A binder for this site on a gammaproteobacterial acyltransferase faces a mixed chemical problem. The target's strands present aliphatic side chains that favor burial, while the acidic and basic groups among and around them need water or a polar partner.

Target sequence: MEGQGNRLIIDQGCHLKGLVIEVLGNHCTLVIGKRVKNTGPGKLSCREAGTRLLIGDDSLLATGITMLTSDGHDIYDASGQRINAANDIVIGRRVWIGQEVMILKGAQIGDDCIIGARATVTGKIAATSIAVGNPAKAIRANITWHERLTFAARGPRPPADPQHDRP

Starting nanobody: EVQLVESGGGLVKPGGSLRLSCAASGFTVSDYTMAWFRQAPGKEREFVSAIYRHDVTFYVDSVKGRFTISRDNAKNSLYLQMNSLRAEDTAVYYCAATKYISTMNLDYEYWGQGTLVTVSS

Folding the sequences together gives this model.
């Protein structure tokens, strides 16, 4: 973390392993909400002055995910104007981010979404959606998901989370 | 009963300032993400700013550096200091609350009635 006024906040109950976290610039803020878990290596990069990278509570990050608020280098048009300004990333609560997903500057993902493996999110994904592809598009709405995998002939499941079970 | 009541709107010249207030009752503002949204005539309601726990603030690009969101937990109130106002800031401003982190209006549970801000010569 380099620069002035930067904040990295990791709230309680997180289970993080193998994440590379960058907060570079001035007045950048990266928040990992309560009880966020990742299942393997990944990268979270909050770069360029005043940007935010926010991850809501209870979200699950699969292996190989990448989140970038910045392209890392400037791009100029023929007139010399920069055309690739950084932008914020906002991820809601209970979002399941699939394996090797990329989440790029300006992405906004609502609560209870599932982002399919290897999707690239560049825009807004409405709450309770499954989104896939590059660029990611919602393909199903009004869904829920559960962290615990269900196996045949196993003991009782924990009670359903009311928000996760709603259509 | 949850209520959010906005105040402080009015008519102001370009370049001027206004401070909006939102008094909350029925819940504790420090337990929620508090936000401001706005809706200009004929346009969709858009996110303006939010304040999350640890006083983490977030702004739409068009207001960064001009608007400041804050809250007073003792008064259970939310504020928006708006400086360097422009004609495009003319809108009804709404106070909103959710337990989530979000910039999307559909993720917000509680809403105020709105307060009109008009920026005009």
């Amino acid at each position: 973390m380099e620069g002035q006024g930067n904040r990295l906040i990791i709230d309680q109950g997180c289970h993080l392993k193998g994440l590379v976290i960058e907060v570079l610039g001035n007045h950048c803020t990266l928040v990992i909400g309560k009880r966020v878990k990742n299942t393997g290596p990944g990268k979270l990069s909050c770069r360029e002055a005043g940007t935010r990278l926010l991850i809501g509570d209870d979200s699950l990050l699969a292996t190989g995910i990448t989140m970038l608020t910045s392209d890392g280098h400037d791009i100029y048009d023929a007139s010399g104007q920069r055309i690739n300004a950084a932008n914020d990333i906002v991820i809601g609560r209970r979002v399941w981010i699939g394996q090797e997903v990329m989440i790029l500057k300006g992405a906004q993902i609502g609560d209870d979404c599932i982002i399919g493996a290897r999707a690239t999110v560049t825009g807004k994904i409405a709450a309770t959606s499954i989104a896939v592809g590059n660029p990611a598009k919602a393909i199903r709405a009004n869904i829920t998901w559960h962290e615990r995998l269900t196996f045949a002939a196993r003991g009782p499941r924990p009670p359903a989370d009311p928000q996760h079970d709603r259509p | 009963e949850v209520q959010l009541v906005e105040s402080g709107g009015g008519l102001v010249k370009p370049g001027g300032s206004l401070r909006l207030s939102c008094a909350a009752s029925g819940f504790t503002v420090s337990d929620y993400t508090m936000a401001w949204f706005r809706q200009a005539p004929g346009k969709e309601r858009e996110f303006v700013s939010a304040i999350y726990r640890h006083d983490v603030t977030f702004y739409v690009d068009s207001v960064k550096g001009r608007f400041t969101i804050s809250r007073d937990n003792a008064k259970n109130s939310l504020y928006l200091q708006m400086n360097s106002l422009r004609a495009e800031d003319t809108a009804v401003y709404y106070c909103a609350a959710t337990k989530y982190i979000s910039t999307m209006n559909l993720d917000y549970e509680y809403w105020g009635q709105g307060t009109l801000v008009t920026v005009s010569s």

All effects on binding described here, and the structures behind them, are computed and would have to be confirmed by experiment. Each design is compared with the template, the best nanobody up to that point. Numbering is sequential along each chain, and residues belong to the nanobody unless marked as the target's.

## Design 1: V56→D

V56→D in CDR2 is predicted to be very harmful. Valine rests against target T29 and V31, whereas the variant has no reliable placement. The likely cause is the cost of burying a carboxylate on this largely nonpolar strand surface.

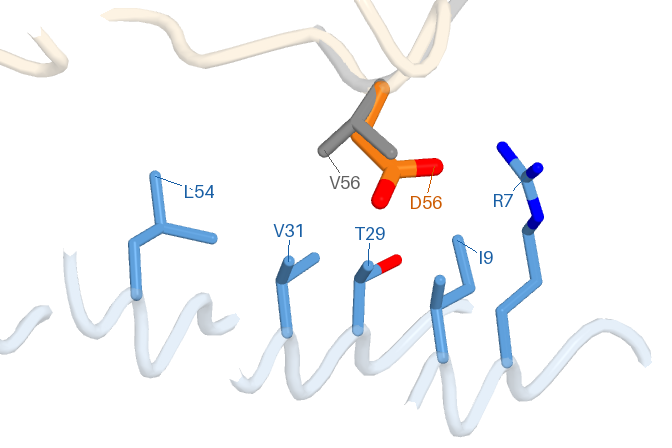
V56→D overlaid on the template pose, with the old side chain gray, the new one orange and target residues, including T29 and V31, blue. Throughout, dashed lines are the polar contacts of just the one model drawn; some don't hold up in repeat predictions, and the text doesn't count them.

## Design 2: D55→G

With D55→G in CDR2, the modelled interface deteriorates sharply. D55 only grazes target R7, so direct contact does little to explain why the pose becomes uncertain. Glycine may leave the loop too flexible.

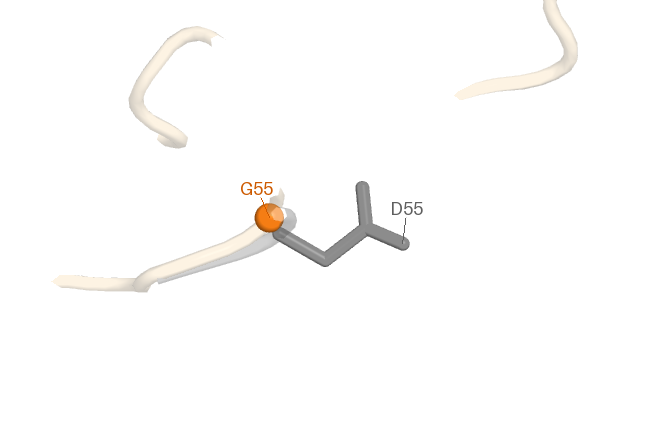
D55→G overlaid on the template pose, with no target residue near enough to draw.

## Design 3: R53→Q

R53→Q in CDR2 is predicted to do substantial harm. Arginine forms salt bridges with target D11 and D57, despite lying against the positive target K34. Neutral glutamine cannot replace that charge pairing, which probably explains the lack of a dependable pose.

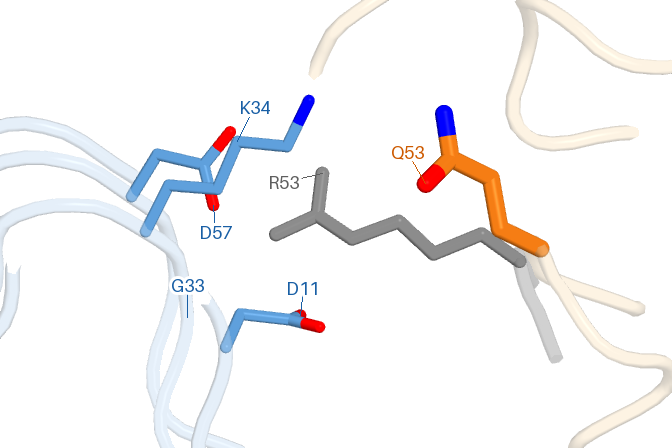
R53→Q overlaid on the template pose beside target D11, K34 and D57.

## Design 4: F58→K and I101→Q

Combining F58→K in CDR2 with I101→Q in CDR3 makes the modelled interface much worse. F58 lies against target R52, L54, D88 and V90, and I101 against target L54 and G56. The variant cannot be placed reliably, perhaps because polar side chains cover this patch poorly, but neither substitution can be blamed alone.

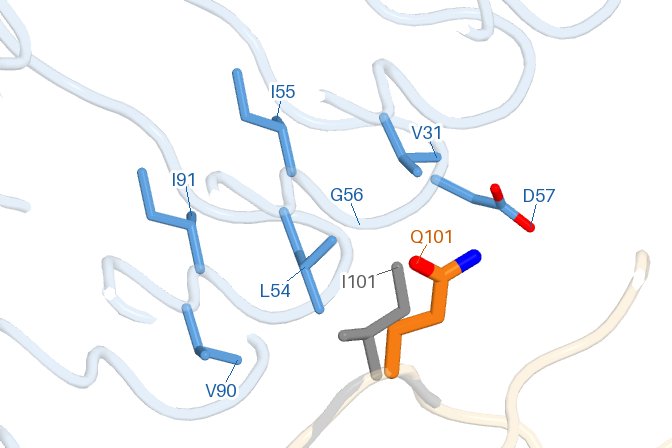
I101→Q overlaid on the template pose near target L54, G56 and V90.

## Design 5: Y100→F and M104→Y

The CDR3 pair Y100→F and M104→Y is predicted to be strongly harmful. In the template, Y100 contacts target R93, and M104 fits between target Q108–G110 and K124–A126. The variant's pose is unresolved. A rigid ring may fit poorly where flexible methionine sits, although the lost hydroxyl at position 100 could also contribute.

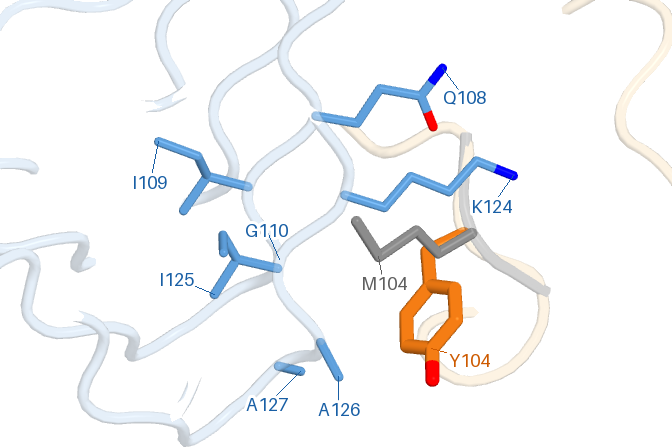
M104→Y overlaid on the template pose among target Q108–G110 and K124–A127.

## Design 6: Y100→L

Y100→L is predicted to be harmless, with no clear gain. Leucine keeps the contact with target R93, suggesting that neither ring nor hydroxyl is essential. Elsewhere, V56 loses target V31, M104 loses target I125, and K64 loses its salt bridge to target D88. The template retains tyrosine.

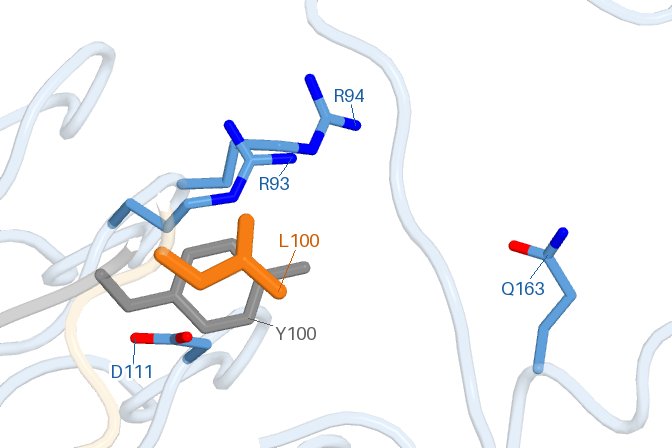
Y100→L beside target R93, R94 and D111.

## Design 7: K99→V

After K99→V in CDR3, the modelled interface deteriorates severely. K99 has no persistent target contact, so the contacts do not explain the loss of a credible pose. An effect on loop conformation is possible.

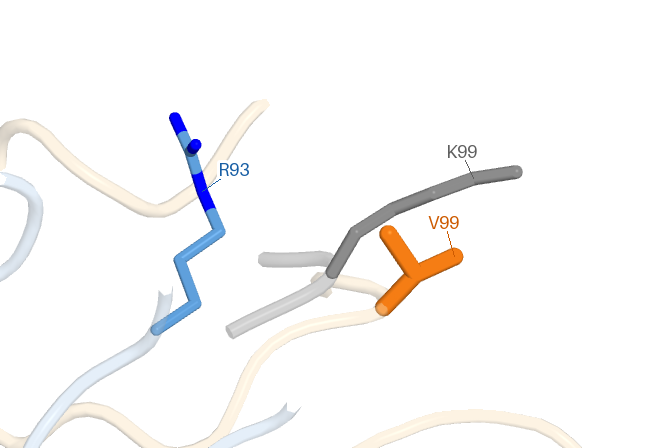
K99→V with target R93.

## Design 8: D55→Y

D55→Y is predicted to be highly harmful. The marginal contact with target R7 gives way to an uncertain pose. Since both glycine and tyrosine fare badly, aspartate itself may matter, through loop shape or longer-range attraction to that arginine.

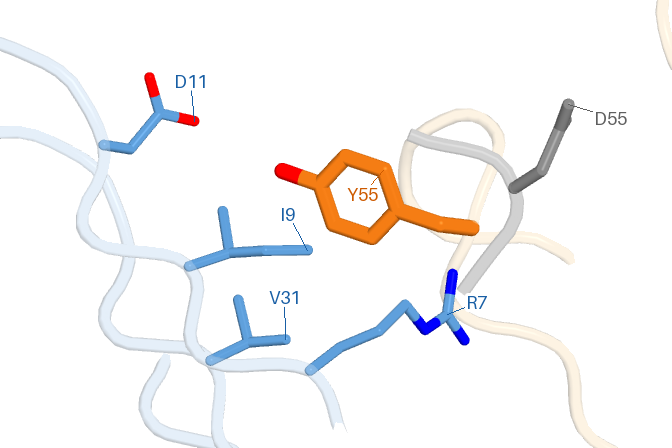
D55→Y near target R7, I9, D11 and V31.

## Design 9: F58→L and E109→D

With F58→L in CDR2 and E109→D in CDR3, the modelled interface improves. The pose shifts: leucine keeps phenylalanine's contacts with target R52, D88 and V90 but not target L54, and M104 leaves target I125. Neither acid at position 109 steadily touches the target. A smaller hydrophobe may seat the nanobody better, though the two effects cannot be separated. Both substitutions enter the template.

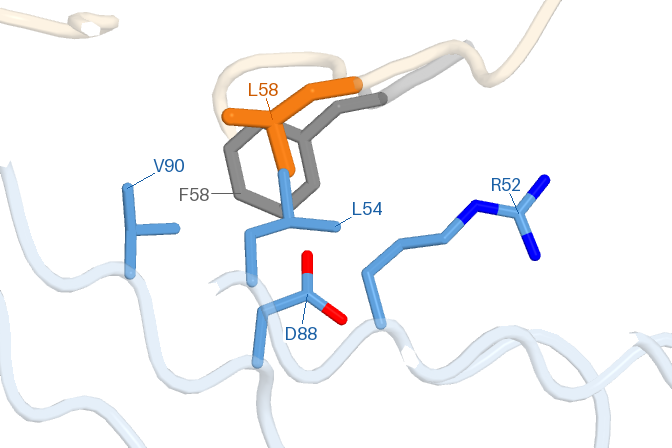
F58→L among target R52, L54, D88 and V90.

## Design 10: Y100→V and S102→D

Together, Y100→V and S102→D in CDR3 are predicted to be very harmful. Y100 lies against target R93 and S102 hydrogen-bonds to target D111, while the variant has no trustworthy pose. The new aspartate may repel target D111, and valine may be too short to replace tyrosine.

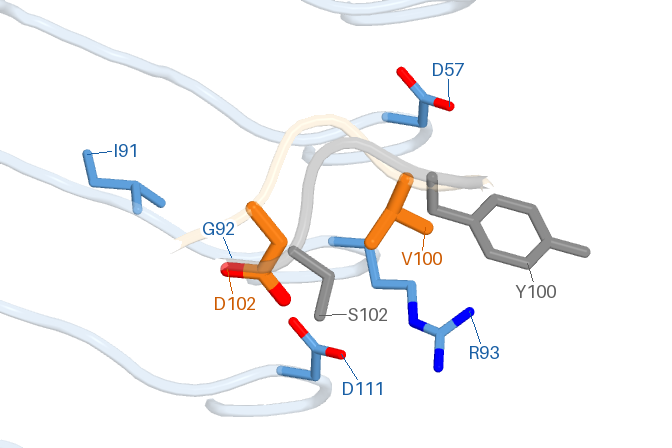
Y100→V and S102→D near target D57, R93 and D111.

## Design 11: D107→G

D107→G in CDR3 leaves the modelled interface about as good as before. Glycine removes a negative charge near target D111 and D112 and makes no lasting contact itself, while T103 gains a backbone hydrogen bond to target D111. These apparently favorable changes bring no clear benefit, and the template is unchanged.

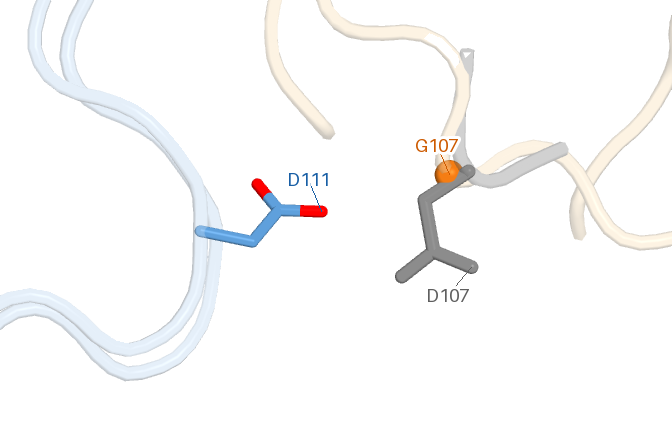
D107→G beside target D111.

## Design 12: L106→D

L106→D in CDR3 is predicted to be helpful. Neither residue holds a target contact, so the benefit is probably indirect. In a shifted pose, V56 and I101 reach target L54, and T103 hydrogen-bonds to target Q108. Contacts lapse between Y52 and target L54, V56 and target V31, and L58 and target D88. This design becomes the template.

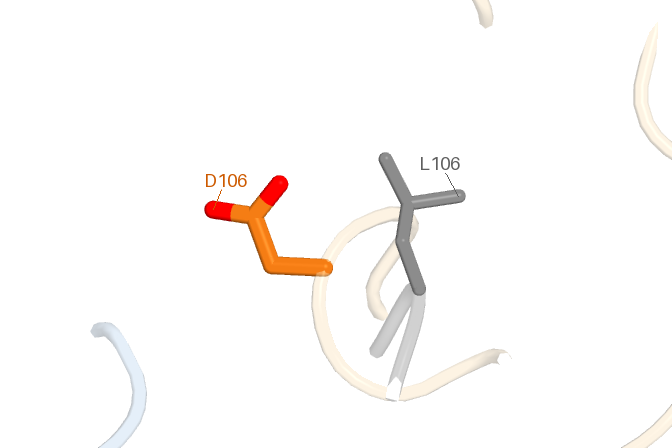
L106→D, with no target residue close enough to show.

## Design 13: D107→G

When D107→G is made on the template carrying D106, the modelled interface improves. D107 hydrogen-bonds to the backbone of target D111 but also brings like charges together. Glycine merely brushes that residue, and R53 no longer rests on target K34. Relief of repulsion may count for more than in design 11 because the pose has moved and position 106 is now acidic. The substitution is carried forward.

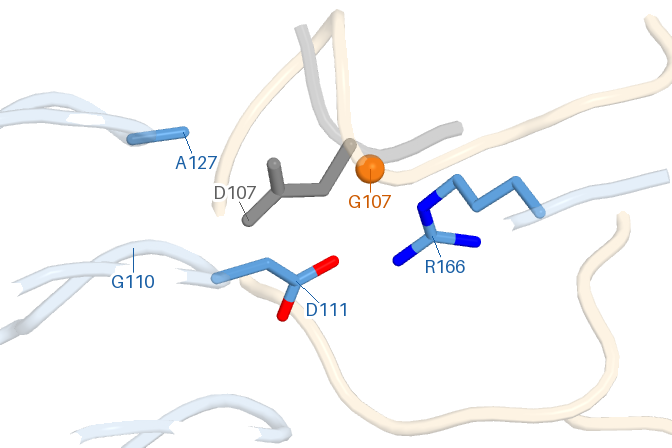
D107→G near target G110, D111, A127 and R166.

## Design 14: R53→L and D55→T

The CDR2 pair R53→L and D55→T is predicted to be severely harmful. Leucine cannot form the salt bridges to target D11 and D57, threonine removes the acid near target R7, and no convincing pose remains. Both positions are sensitive in earlier designs, so either could be responsible.

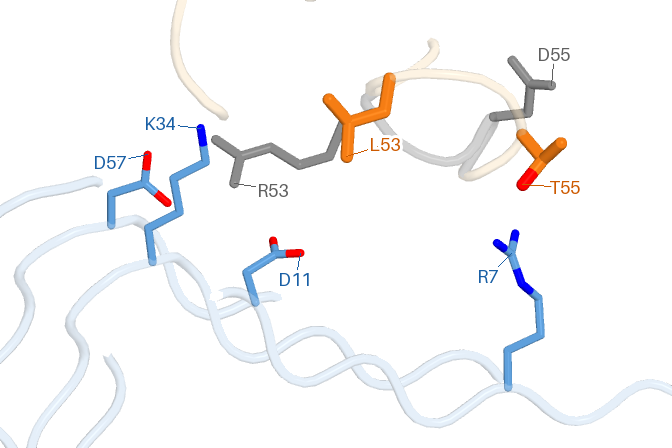
R53→L and D55→T overlaid on the template pose near target R7, D11, K34 and D57.

## Design 15: R53→A

With R53→A, the modelled interface deteriorates. Alanine makes no sustained contact, so the salt bridges disappear, as does the hydrogen bond from H54 to target D11. V56 and L58 trade target L54 for target V31 and D88, respectively, while Y52 gains target L54. This repacking apparently cannot make up for the lost charge pairing.

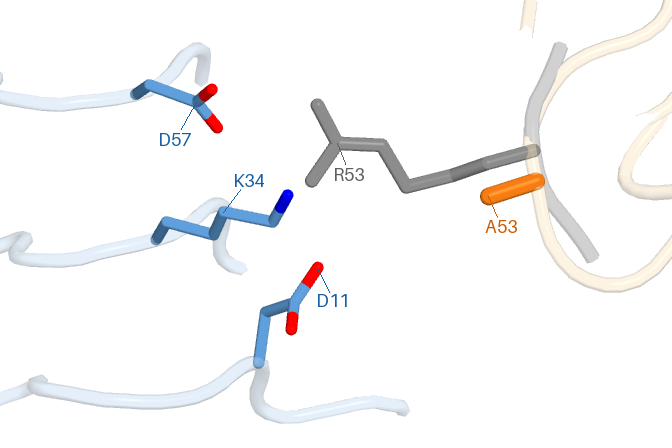
R53→A beside target D11, K34 and D57.

## Design 16: L58→E

L58→E is predicted to be strongly harmful. Leucine covers target R52, L54 and V90, whereas glutamate gives up that packing and approaches target D88, probably repelling it. Hydrogen bonds from T57 to target R52 and from D61 to target N87 vanish, and I101 leaves target L54. New contacts by Y52, R53 and Y100 do not compensate.

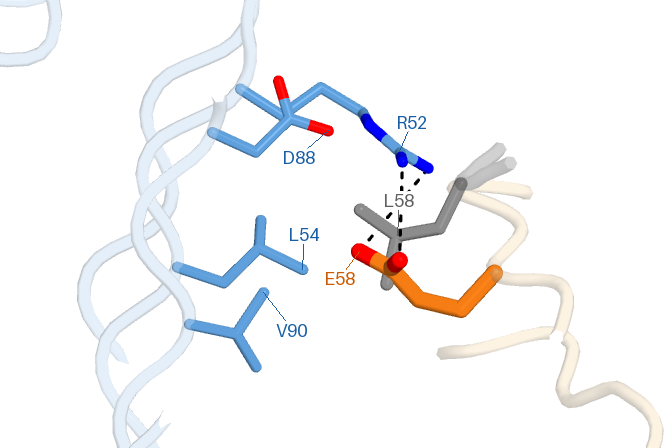
L58→E among target R52, L54, D88 and V90.

## The resulting interface

Design 13 is the best overall, carrying F58→L, L106→D, D107→G and E109→D. Its interface is modelled with confidence and is predicted to be far better than that of the starting nanobody.

Final sequence: EVQLVESGGGLVKPGGSLRLSCAASGFTVSDYTMAWFRQAPGKEREFVSAIYRHDVTLYVDSVKGRFTISRDNAKNSLYLQMNSLRAEDTAVYYCAATKYISTMNDGYDYWGQGTLVTVSS

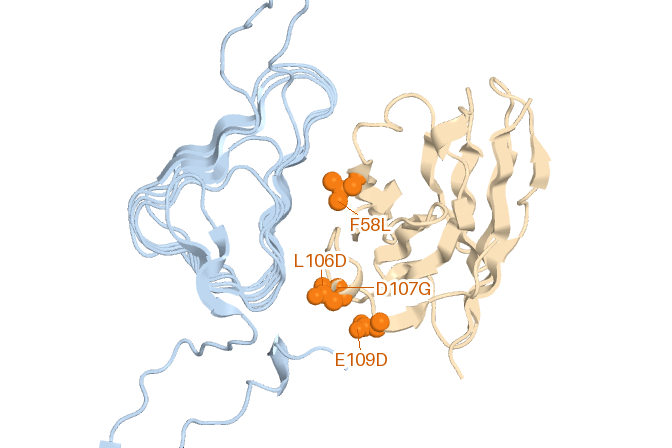
The final complex, with the target pale blue, the nanobody pale orange and the substituted side chains as orange spheres.

The predictions favor a binder that covers the target's aliphatic strands and pairs with the charges around them. In CDR2, this means arginine at 53 for target D11 and D57, H54 against target R7, I9 and D11, and T57 hydrogen-bonded to target R52. Moderately sized hydrophobes at 56, 58 and 101 converge on target L54, while framework D61 and K64 meet target N87 and D88.

In CDR3, tyrosine or leucine at 100 suits target R93, T103 links target V90 and Q108, and methionine at 104 fits against target Q108–G110 and K124. Aspartate at 106 is favored, and with it glycine at 107. The predictions disfavor acids at 56 and 58, loss of the positive charge at 53, and the tested replacements of D55 and K99, even though these two residues make little or no direct contact.